# Editing a nanobody against a dioxygenase ferredoxin

The starting design is a nanobody that meets its target, the ferredoxin subunit of biphenyl 2,3-dioxygenase from Pseudomonadota, in two areas.

Target: MTVADQVIQFLCKTSDVPEGGAKRIELAGRRPLAVFNLEGSFHVTDDTCTHGEASLCDGEIDGDVVECPFHQGAFDIRTGKPAGAPCTIPLRTYAVVVERDDVSIRIDD

Starting design: QVQLQESGGGLVQAGGSLRLSCAASGNTEGIAVVGWYRQAPGKEREFVAGIARSGFIDYADSVKGRFTISRDNAKNTVYLQMNSLKPEDTAVYYCAVKKRVRPGINRLLQYWGQGTQVTVSS

Modelled complex:
């Protein structure tokens, strides 16, 4: 048994997400994910805002923070922590693996 | 440059209905959010209803159950159906959009229409 037992899920190419942008990823049977490109560093969270169920990929990114549409609060993209009211429940974040131009996540149970 | 034109305002008796339209023209690519706001005399502009490109819809508590937002993507138009109108709904109603500055970039600029007057008499 080694680290290799973790499942790697491909999401998108690095070129699909420009710096300062986000891309919504739909996976069969799962809630959608958001892939963010912050100064060349890729981060992944759930796409659904924990407060109002809006898509975070429709929101504004300022530095490390994404704002929910309609000003329903904000989250730190790197940590998932709420960064402004009324949000209090963190986003789930995912461990990112970038290999060549593939952006993937490790799926833990 | 996106341009917004509201229509459908007017004078209506309490209990009546109006349907507002917000037609977007010009450079409409990158619109992420469309919202309706209102401003009554002597009050601050307040959010009424909004619809995101993803399809998510939100309403202010004061209008839930009475107002319905919808869109027609083919016409680049968003509608606000206002039922069971009350004198308290009297205001200038503004359409606003938040639009991406460039494709794929989540820096947004907000653009406003000129507004349409809704007056609800008792």
């Amino acid at each position: 048994m080694t680290v290799a037992d973790q499942v790697i899920q491909f999401l998108c190419k690095t070129s699909d997400v420009p710096e300062g942008g986000a891309k919504r990823i739909e996976l069969a049977g799962r809630r959608p994910l958001a892939v963010f490109n912050l100064e060349g560093s890729f981060h992944v969270t759930d796409d659904t805002c924990t407060h109002g169920e809006a898509s975070l990929c429709d929101g504004e990114i300022d530095g490390d923070v994404v704002e929910c549409p309609f000003h329903q609060g904000a989250f730190d993209i790197r940590t998932g922590k709420p960064a402004g009211a009324p949000c209090t429940i963190p986003l789930r974040t995912y461990a990112v693996v970038v290999e060549r131009d593939d952006v993937s996540i490790r799926i833990d149970d | 440059q996106v341009q917004l034109q509201e229509s459908g305002g007017g004078l209506v008796q309490a209990g009546g209905s109006l349907r507002l339209s917000c037609a977007a023209s010009g450079n409409t690519e990158g619109i992420a959010v469309v919202g309706w706001y209102r401003q009554a005399p002597g009050k601050e502009r307040e959010f009424v209803a909004g619809i995101a490109r993803s399809g998510f819809i939100d309403y202010a508590d004061s209008v839930k159950g009475r107002f319905t937002i919808s869109r027609d993507n083919a016409k680049n138009t968003v509608y606000l159906q206002m039922n069971s109108l009350k004198p308290e709904d009297t205001a200038v109603y503004y359409c606003a959009v938040k639009k991406r500055v460039r494709p794929g970039i989540n820096r947004l600029l907000q653009y406003w229409g000129q507004g349409t007057q809704v007056t609800v008499s008792s």

Residues are numbered sequentially along each chain, not by an antibody scheme. All structures and binding outcomes here are computed predictions, not measurements.

In one area, binder V33 (CDR1), F47 (framework), and A52, F56 and D58 (CDR2) gather around target F70. In the other, the binder's CDR3, from R100 to L108, lies against target P18, G20–A22, C57 and G59–I61. Both chains have a D58. Each design is compared with the parent sequence, the best found up to that point.

## Design 1: G104→A

Problem: Imagine a binder differing from the parent sequence only by G104→A in CDR3. How would its affinity compare?

Solution: Predicted affinity is lower. Binder G104 only grazes target P18, G21 and A22, yet with alanine the model cannot place the binder reliably. The loop may need glycine's flexibility or lack room for a methyl group.

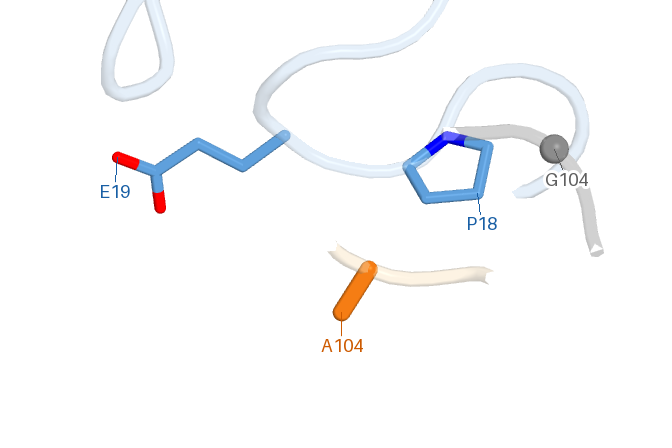
G104→A near target P18 and E19, overlaid on the parent's pose, with the old side chain gray, the new one orange and target residues blue. Throughout, dashed lines are the polar contacts of just the one model drawn; the discussion ignores those that don't recur across predictions.

## Design 2: N106→F

Problem: The N106→F variant and the parent sequence bind about equally. True or false?

Solution: False; the variant is predicted to bind worse. In CDR3, N106 pairs its backbone with target G20 and I61, rests against G21 and I61, and hydrogen-bonds to the backbone of A22, C57 and G59. Phenylalanine yields no dependable pose, plausibly because its bulky ring cannot replace the amide's hydrogen bonds.

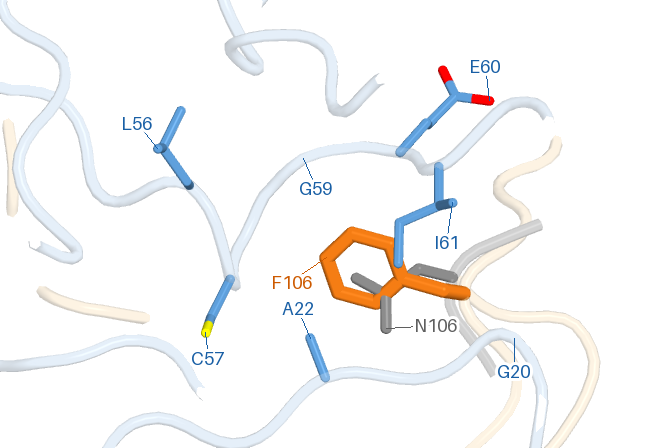
N106→F among target G20, A22 and L56–I61.

## Design 3: G50→I

Problem: Is complex formation favored or disfavored by G50→I in CDR2?

Solution: It is strongly disfavored in the prediction. Binder G50 sits at the edge of contact with target F70, and with isoleucine the pose becomes uncertain. A large branched side chain probably crowds the space the ring occupies.

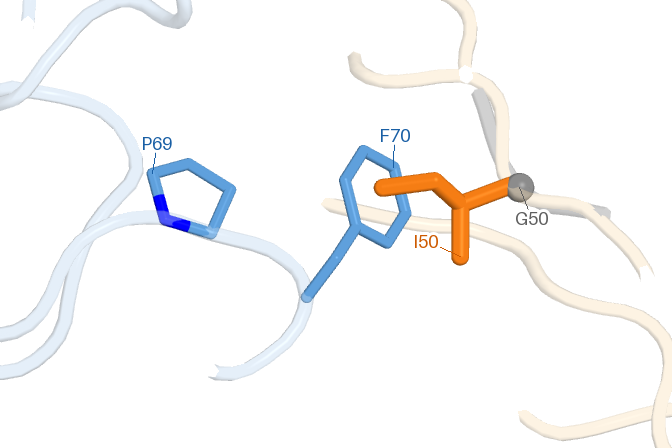
G50→I beside target P69 and F70, overlaid on the parent's pose.

## Design 4: F56→A

Problem: What would you expect from F56→A in CDR2?

Solution: Expect stronger binding, according to the model. Binder F56 lies against target G52, A54, F70 and Q72, whereas alanine only brushes E53, S55 and F70. Binder D58 gains a hydrogen bond to target H71, and binder K98 one to the target's P69 backbone, while binder S54 loses its backbone bond to target D58. Removing the ring may let the binder settle more comfortably. The edit joins the parent sequence.

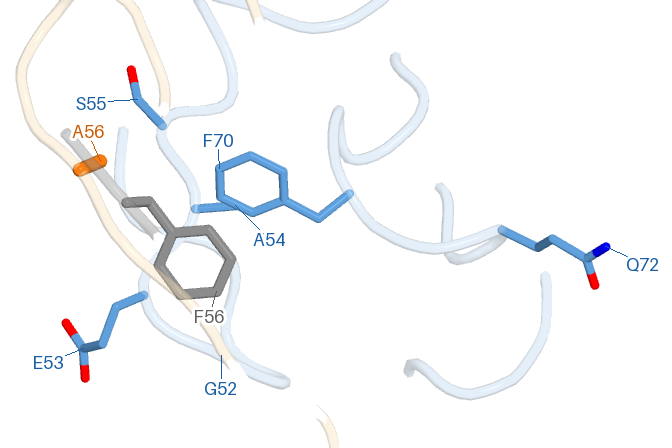
F56→A near target G52–S55, F70 and Q72.

## Design 5: L108→F

Problem: Could L108→F in CDR3 weaken the interaction?

Solution: Unlikely; it is predicted to strengthen it. Binder L108 covers target G59 and E60. Phenylalanine extends that cover to target D58 and adds a backbone hydrogen bond to E60. A flat ring seems well suited to the exposed backbone around a glycine. This edit is carried forward too.

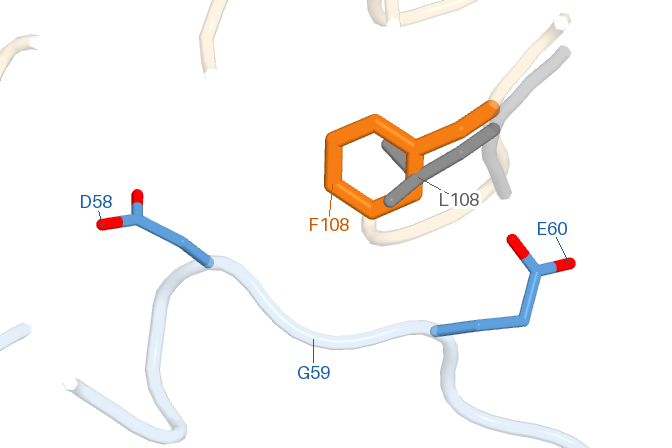
L108→F against target D58, G59 and E60.

## Design 6: D58→L

Problem: Will the binder with D58→L in CDR2 bind worse?

Solution: Yes, the model expects so. Leucine keeps the aspartate's contact with target G52 and F70 but loses its hydrogen bonds to H71 and the E53 backbone. Binder K98 also releases target P69. Packing alone appears insufficient beside these polar groups.

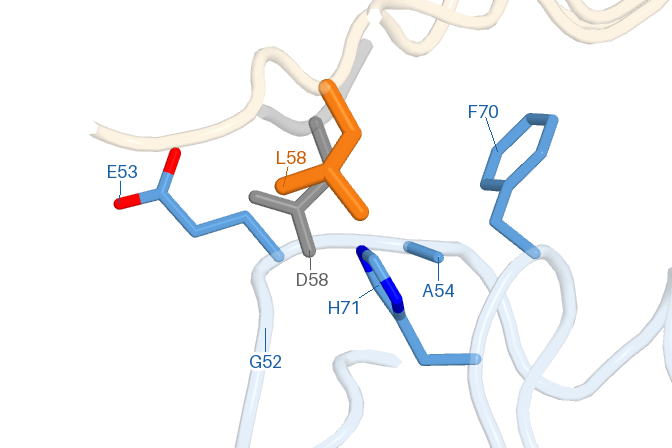
Binder D58→L near target G52–A54, F70 and H71.

## Design 7: G50→A

Problem: Imagine changing only G50→A. How would affinity compare with the parent sequence?

Solution: Computed affinity is lower. Alanine presses on target F70, which glycine only skims, and binder A52 now meets the ring too. These added contacts do not explain the loss.

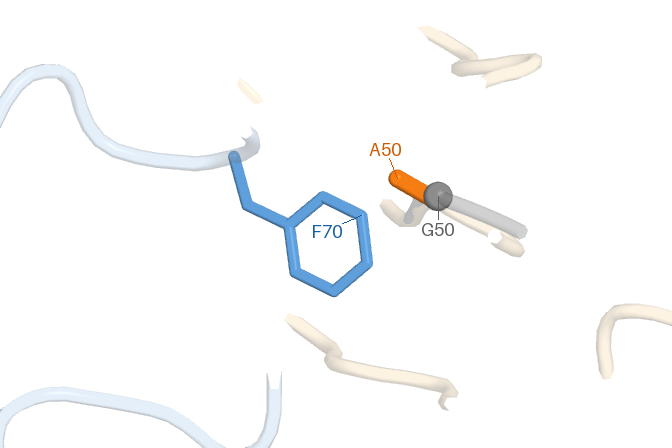
G50→A beside target F70.

## Design 8: G50→S

Problem: The G50→S variant binds about as well as the parent sequence. True or false?

Solution: True, as modelled. Serine and binder A52 both settle against target F70, while binder F47 leaves it. At target D58, binder A32 gains contact and binder R53 forms a salt bridge. These shifts may offset one another. Since serine is tolerated and the smaller alanine is not, size alone cannot explain this position. The parent sequence keeps glycine.

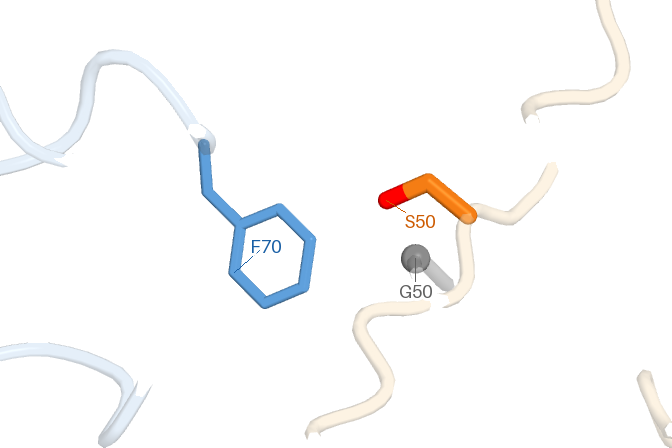
G50→S beside target F70.

## Design 9: N106→S

Problem: Does N106→S favor or disfavor complex formation?

Solution: It is predicted to disfavor it. Serine preserves the backbone pairing with target G20 and I61 and still touches I61. It loses the packing on G21 and the hydrogen bonds to A22, C57 and G59. Together with the phenylalanine result, this suggests the site needs asparagine's reach as well as its polarity.

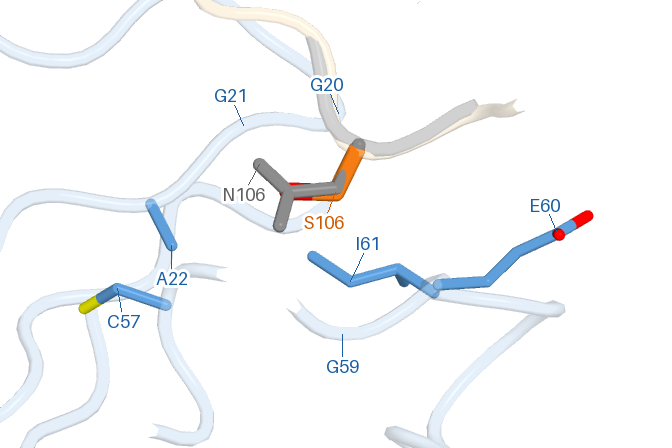
N106→S among target G20–A22, C57 and G59–I61.

## Design 10: I57→H

Problem: What would you expect from I57→H in CDR2?

Solution: Expect roughly unchanged binding in the model. Both side chains make only glancing contact with target E53 and F70, so their chemistry probably matters little. The edit is not kept.

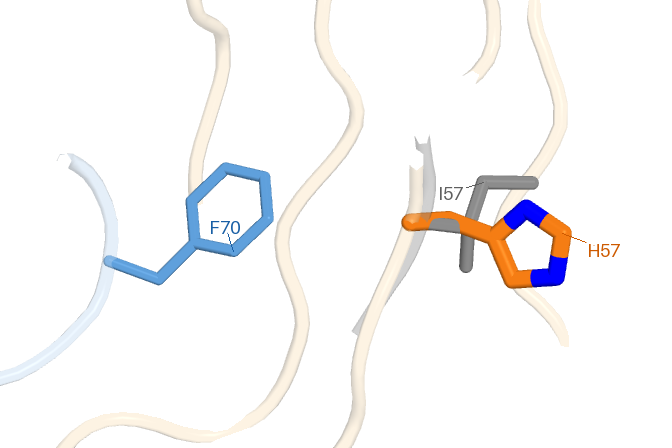
I57→H near target F70.

## Design 11: A52→Y

Problem: Could A52→Y in CDR2 weaken the interaction?

Solution: Yes, weakening is predicted. Alanine only just reaches target D58 and F70, while tyrosine spreads across target A54, S55, D58, P69 and F70. Binder D58 loses its packing on F70 and gains packing on H71. The new ring may disturb its neighbors' fit despite touching more of the target.

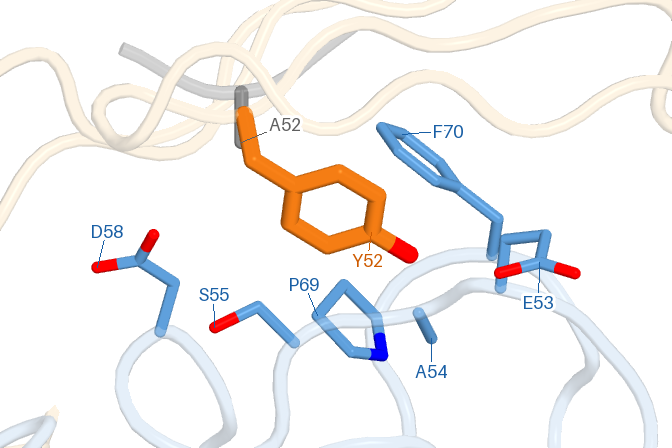
A52→Y among target E53–S55, D58, P69 and F70.

## Design 12: F108→I

Problem: Will the F108→I variant bind worse?

Solution: Yes, far worse by prediction. Binder F108 lies across target D58, G59 and E60, but isoleucine leaves the model without a convincing pose. With leucine also behind phenylalanine, shape seems to matter beyond hydrophobicity, and isoleucine's branch beside the backbone may fit especially poorly.

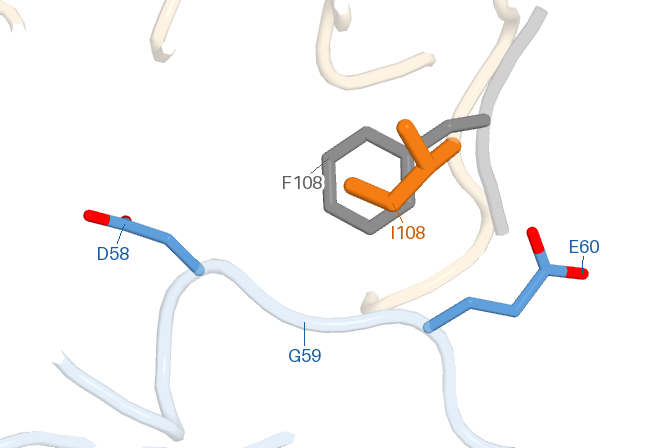
F108→I near target D58, G59 and E60.

## Design 13: K98→N

Problem: Imagine a binder differing only by K98→N in CDR3. How would its affinity compare?

Solution: Predicted affinity is higher. Lysine hydrogen-bonds to the backbone of target P69, whereas asparagine scarcely reaches that residue. Binder V33 gains packing on target D58. The contacts do not clearly explain the gain, though a shorter, neutral side chain may be easier to bury. The edit enters the parent sequence.

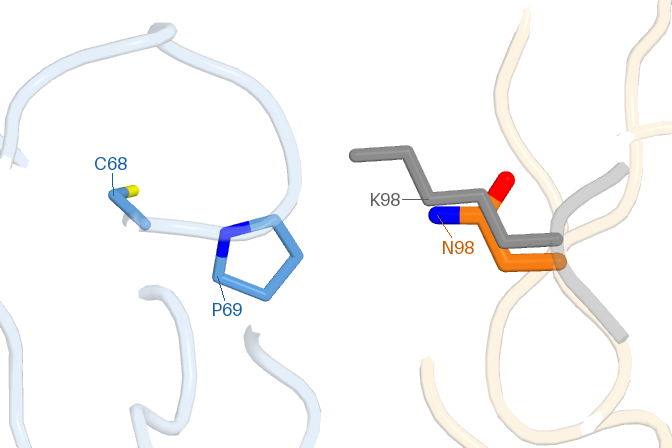
K98→N near target C68 and P69.

## Design 14: S54→T

Problem: S54→T in CDR2 leaves binding about the same. True or false?

Solution: True, in the prediction. Binder S54 now touches and hydrogen-bonds to target R24, while threonine makes only faint contact with target R24 and D58. That bond seems to contribute little. Serine stays.

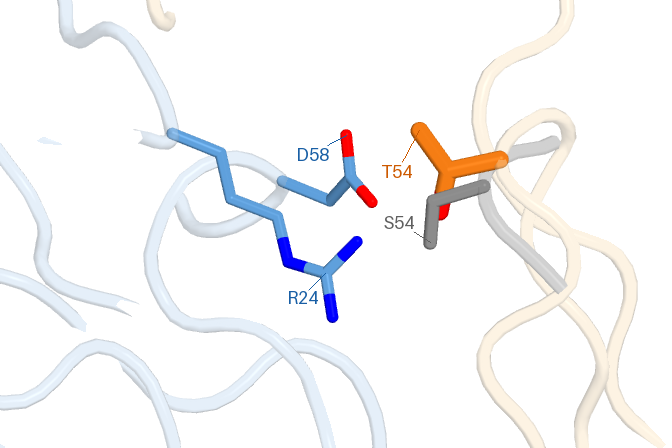
S54→T near target R24 and D58.

## Design 15: G35→T

Problem: Is complex formation favored or disfavored by G35→T in CDR1?

Solution: The model disfavors it. Glycine grazes target F70, and threonine grazes P69 as well. Binder S54 now bonds to target R24 through its backbone instead and gains a hydrogen bond to target D58. These small changes leave the cause unclear, although crowding near F70 is possible.

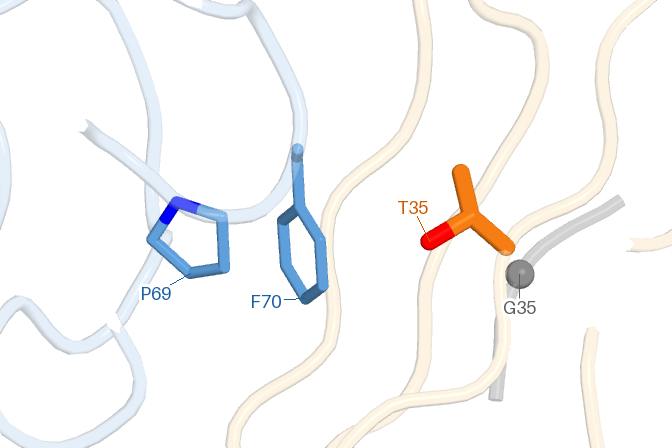
G35→T near target P69 and F70.

## Design 16: R100→A

Problem: What would you expect from R100→A in CDR3?

Solution: Expect weaker binding in the model. Arginine hydrogen-bonds to the target's C57 backbone and forms a salt bridge with target D58, while alanine holds no lasting contact. Binder I105 also leaves target P18. A new salt bridge from binder R107 to target D62 apparently cannot compensate, and the parent sequence keeps R100.

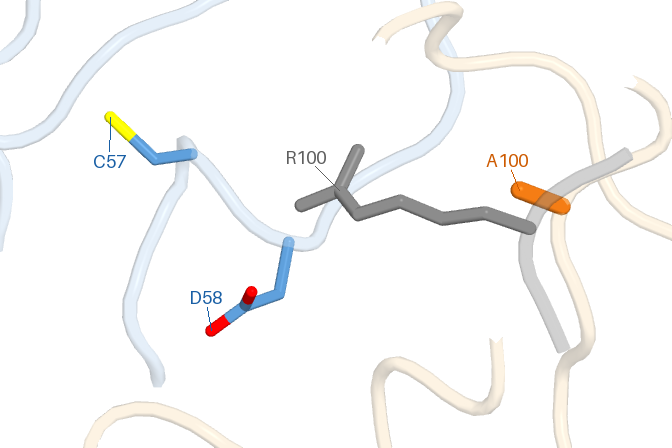
R100→A near target C57 and D58.

## What this target wants

The best design overall is design 13, carrying F56→A, L108→F and K98→N. It has a confidently modelled interface and is predicted to bind far better than the starting design.

Final design: QVQLQESGGGLVQAGGSLRLSCAASGNTEGIAVVGWYRQAPGKEREFVAGIARSGAIDYADSVKGRFTISRDNAKNTVYLQMNSLKPEDTAVYYCAVNKRVRPGINRFLQYWGQGTQVTVSS

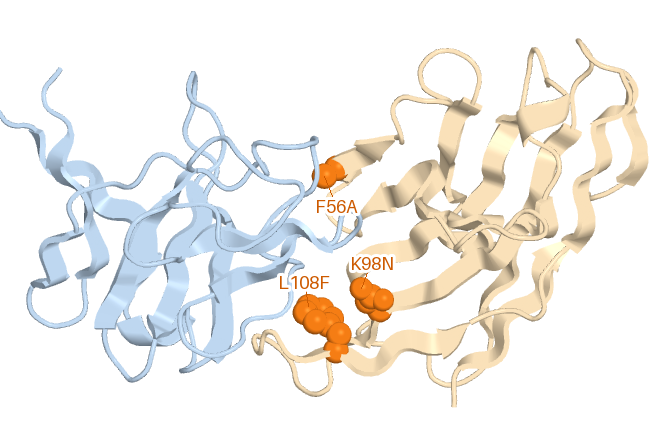
The whole final complex, with the target pale blue, the binder pale orange and side chains that differ from the start as orange spheres.

In the binder's CDR3, the predictions favor asparagine at 106 to hydrogen-bond with the target backbone, arginine at 100 to engage target C57 and D58, and phenylalanine at 108 to cover target D58–E60. They also prefer glycine at 104 and asparagine over lysine at 98.

Around target F70, they favor the polar binder D58 and small residues: alanine at 52 and 56, and glycine at 35 and 50, with serine tolerated at 50. Binder V33 and F47 also contact that ring but are untested. Positions 54 and 57 accept the substitutions tried.

The predictions argue against adding bulk around target F70, removing the polar groups of binder D58, R100 or N106, and replacing the ring at binder 108 with an aliphatic chain. More contact does not by itself mean better predicted binding.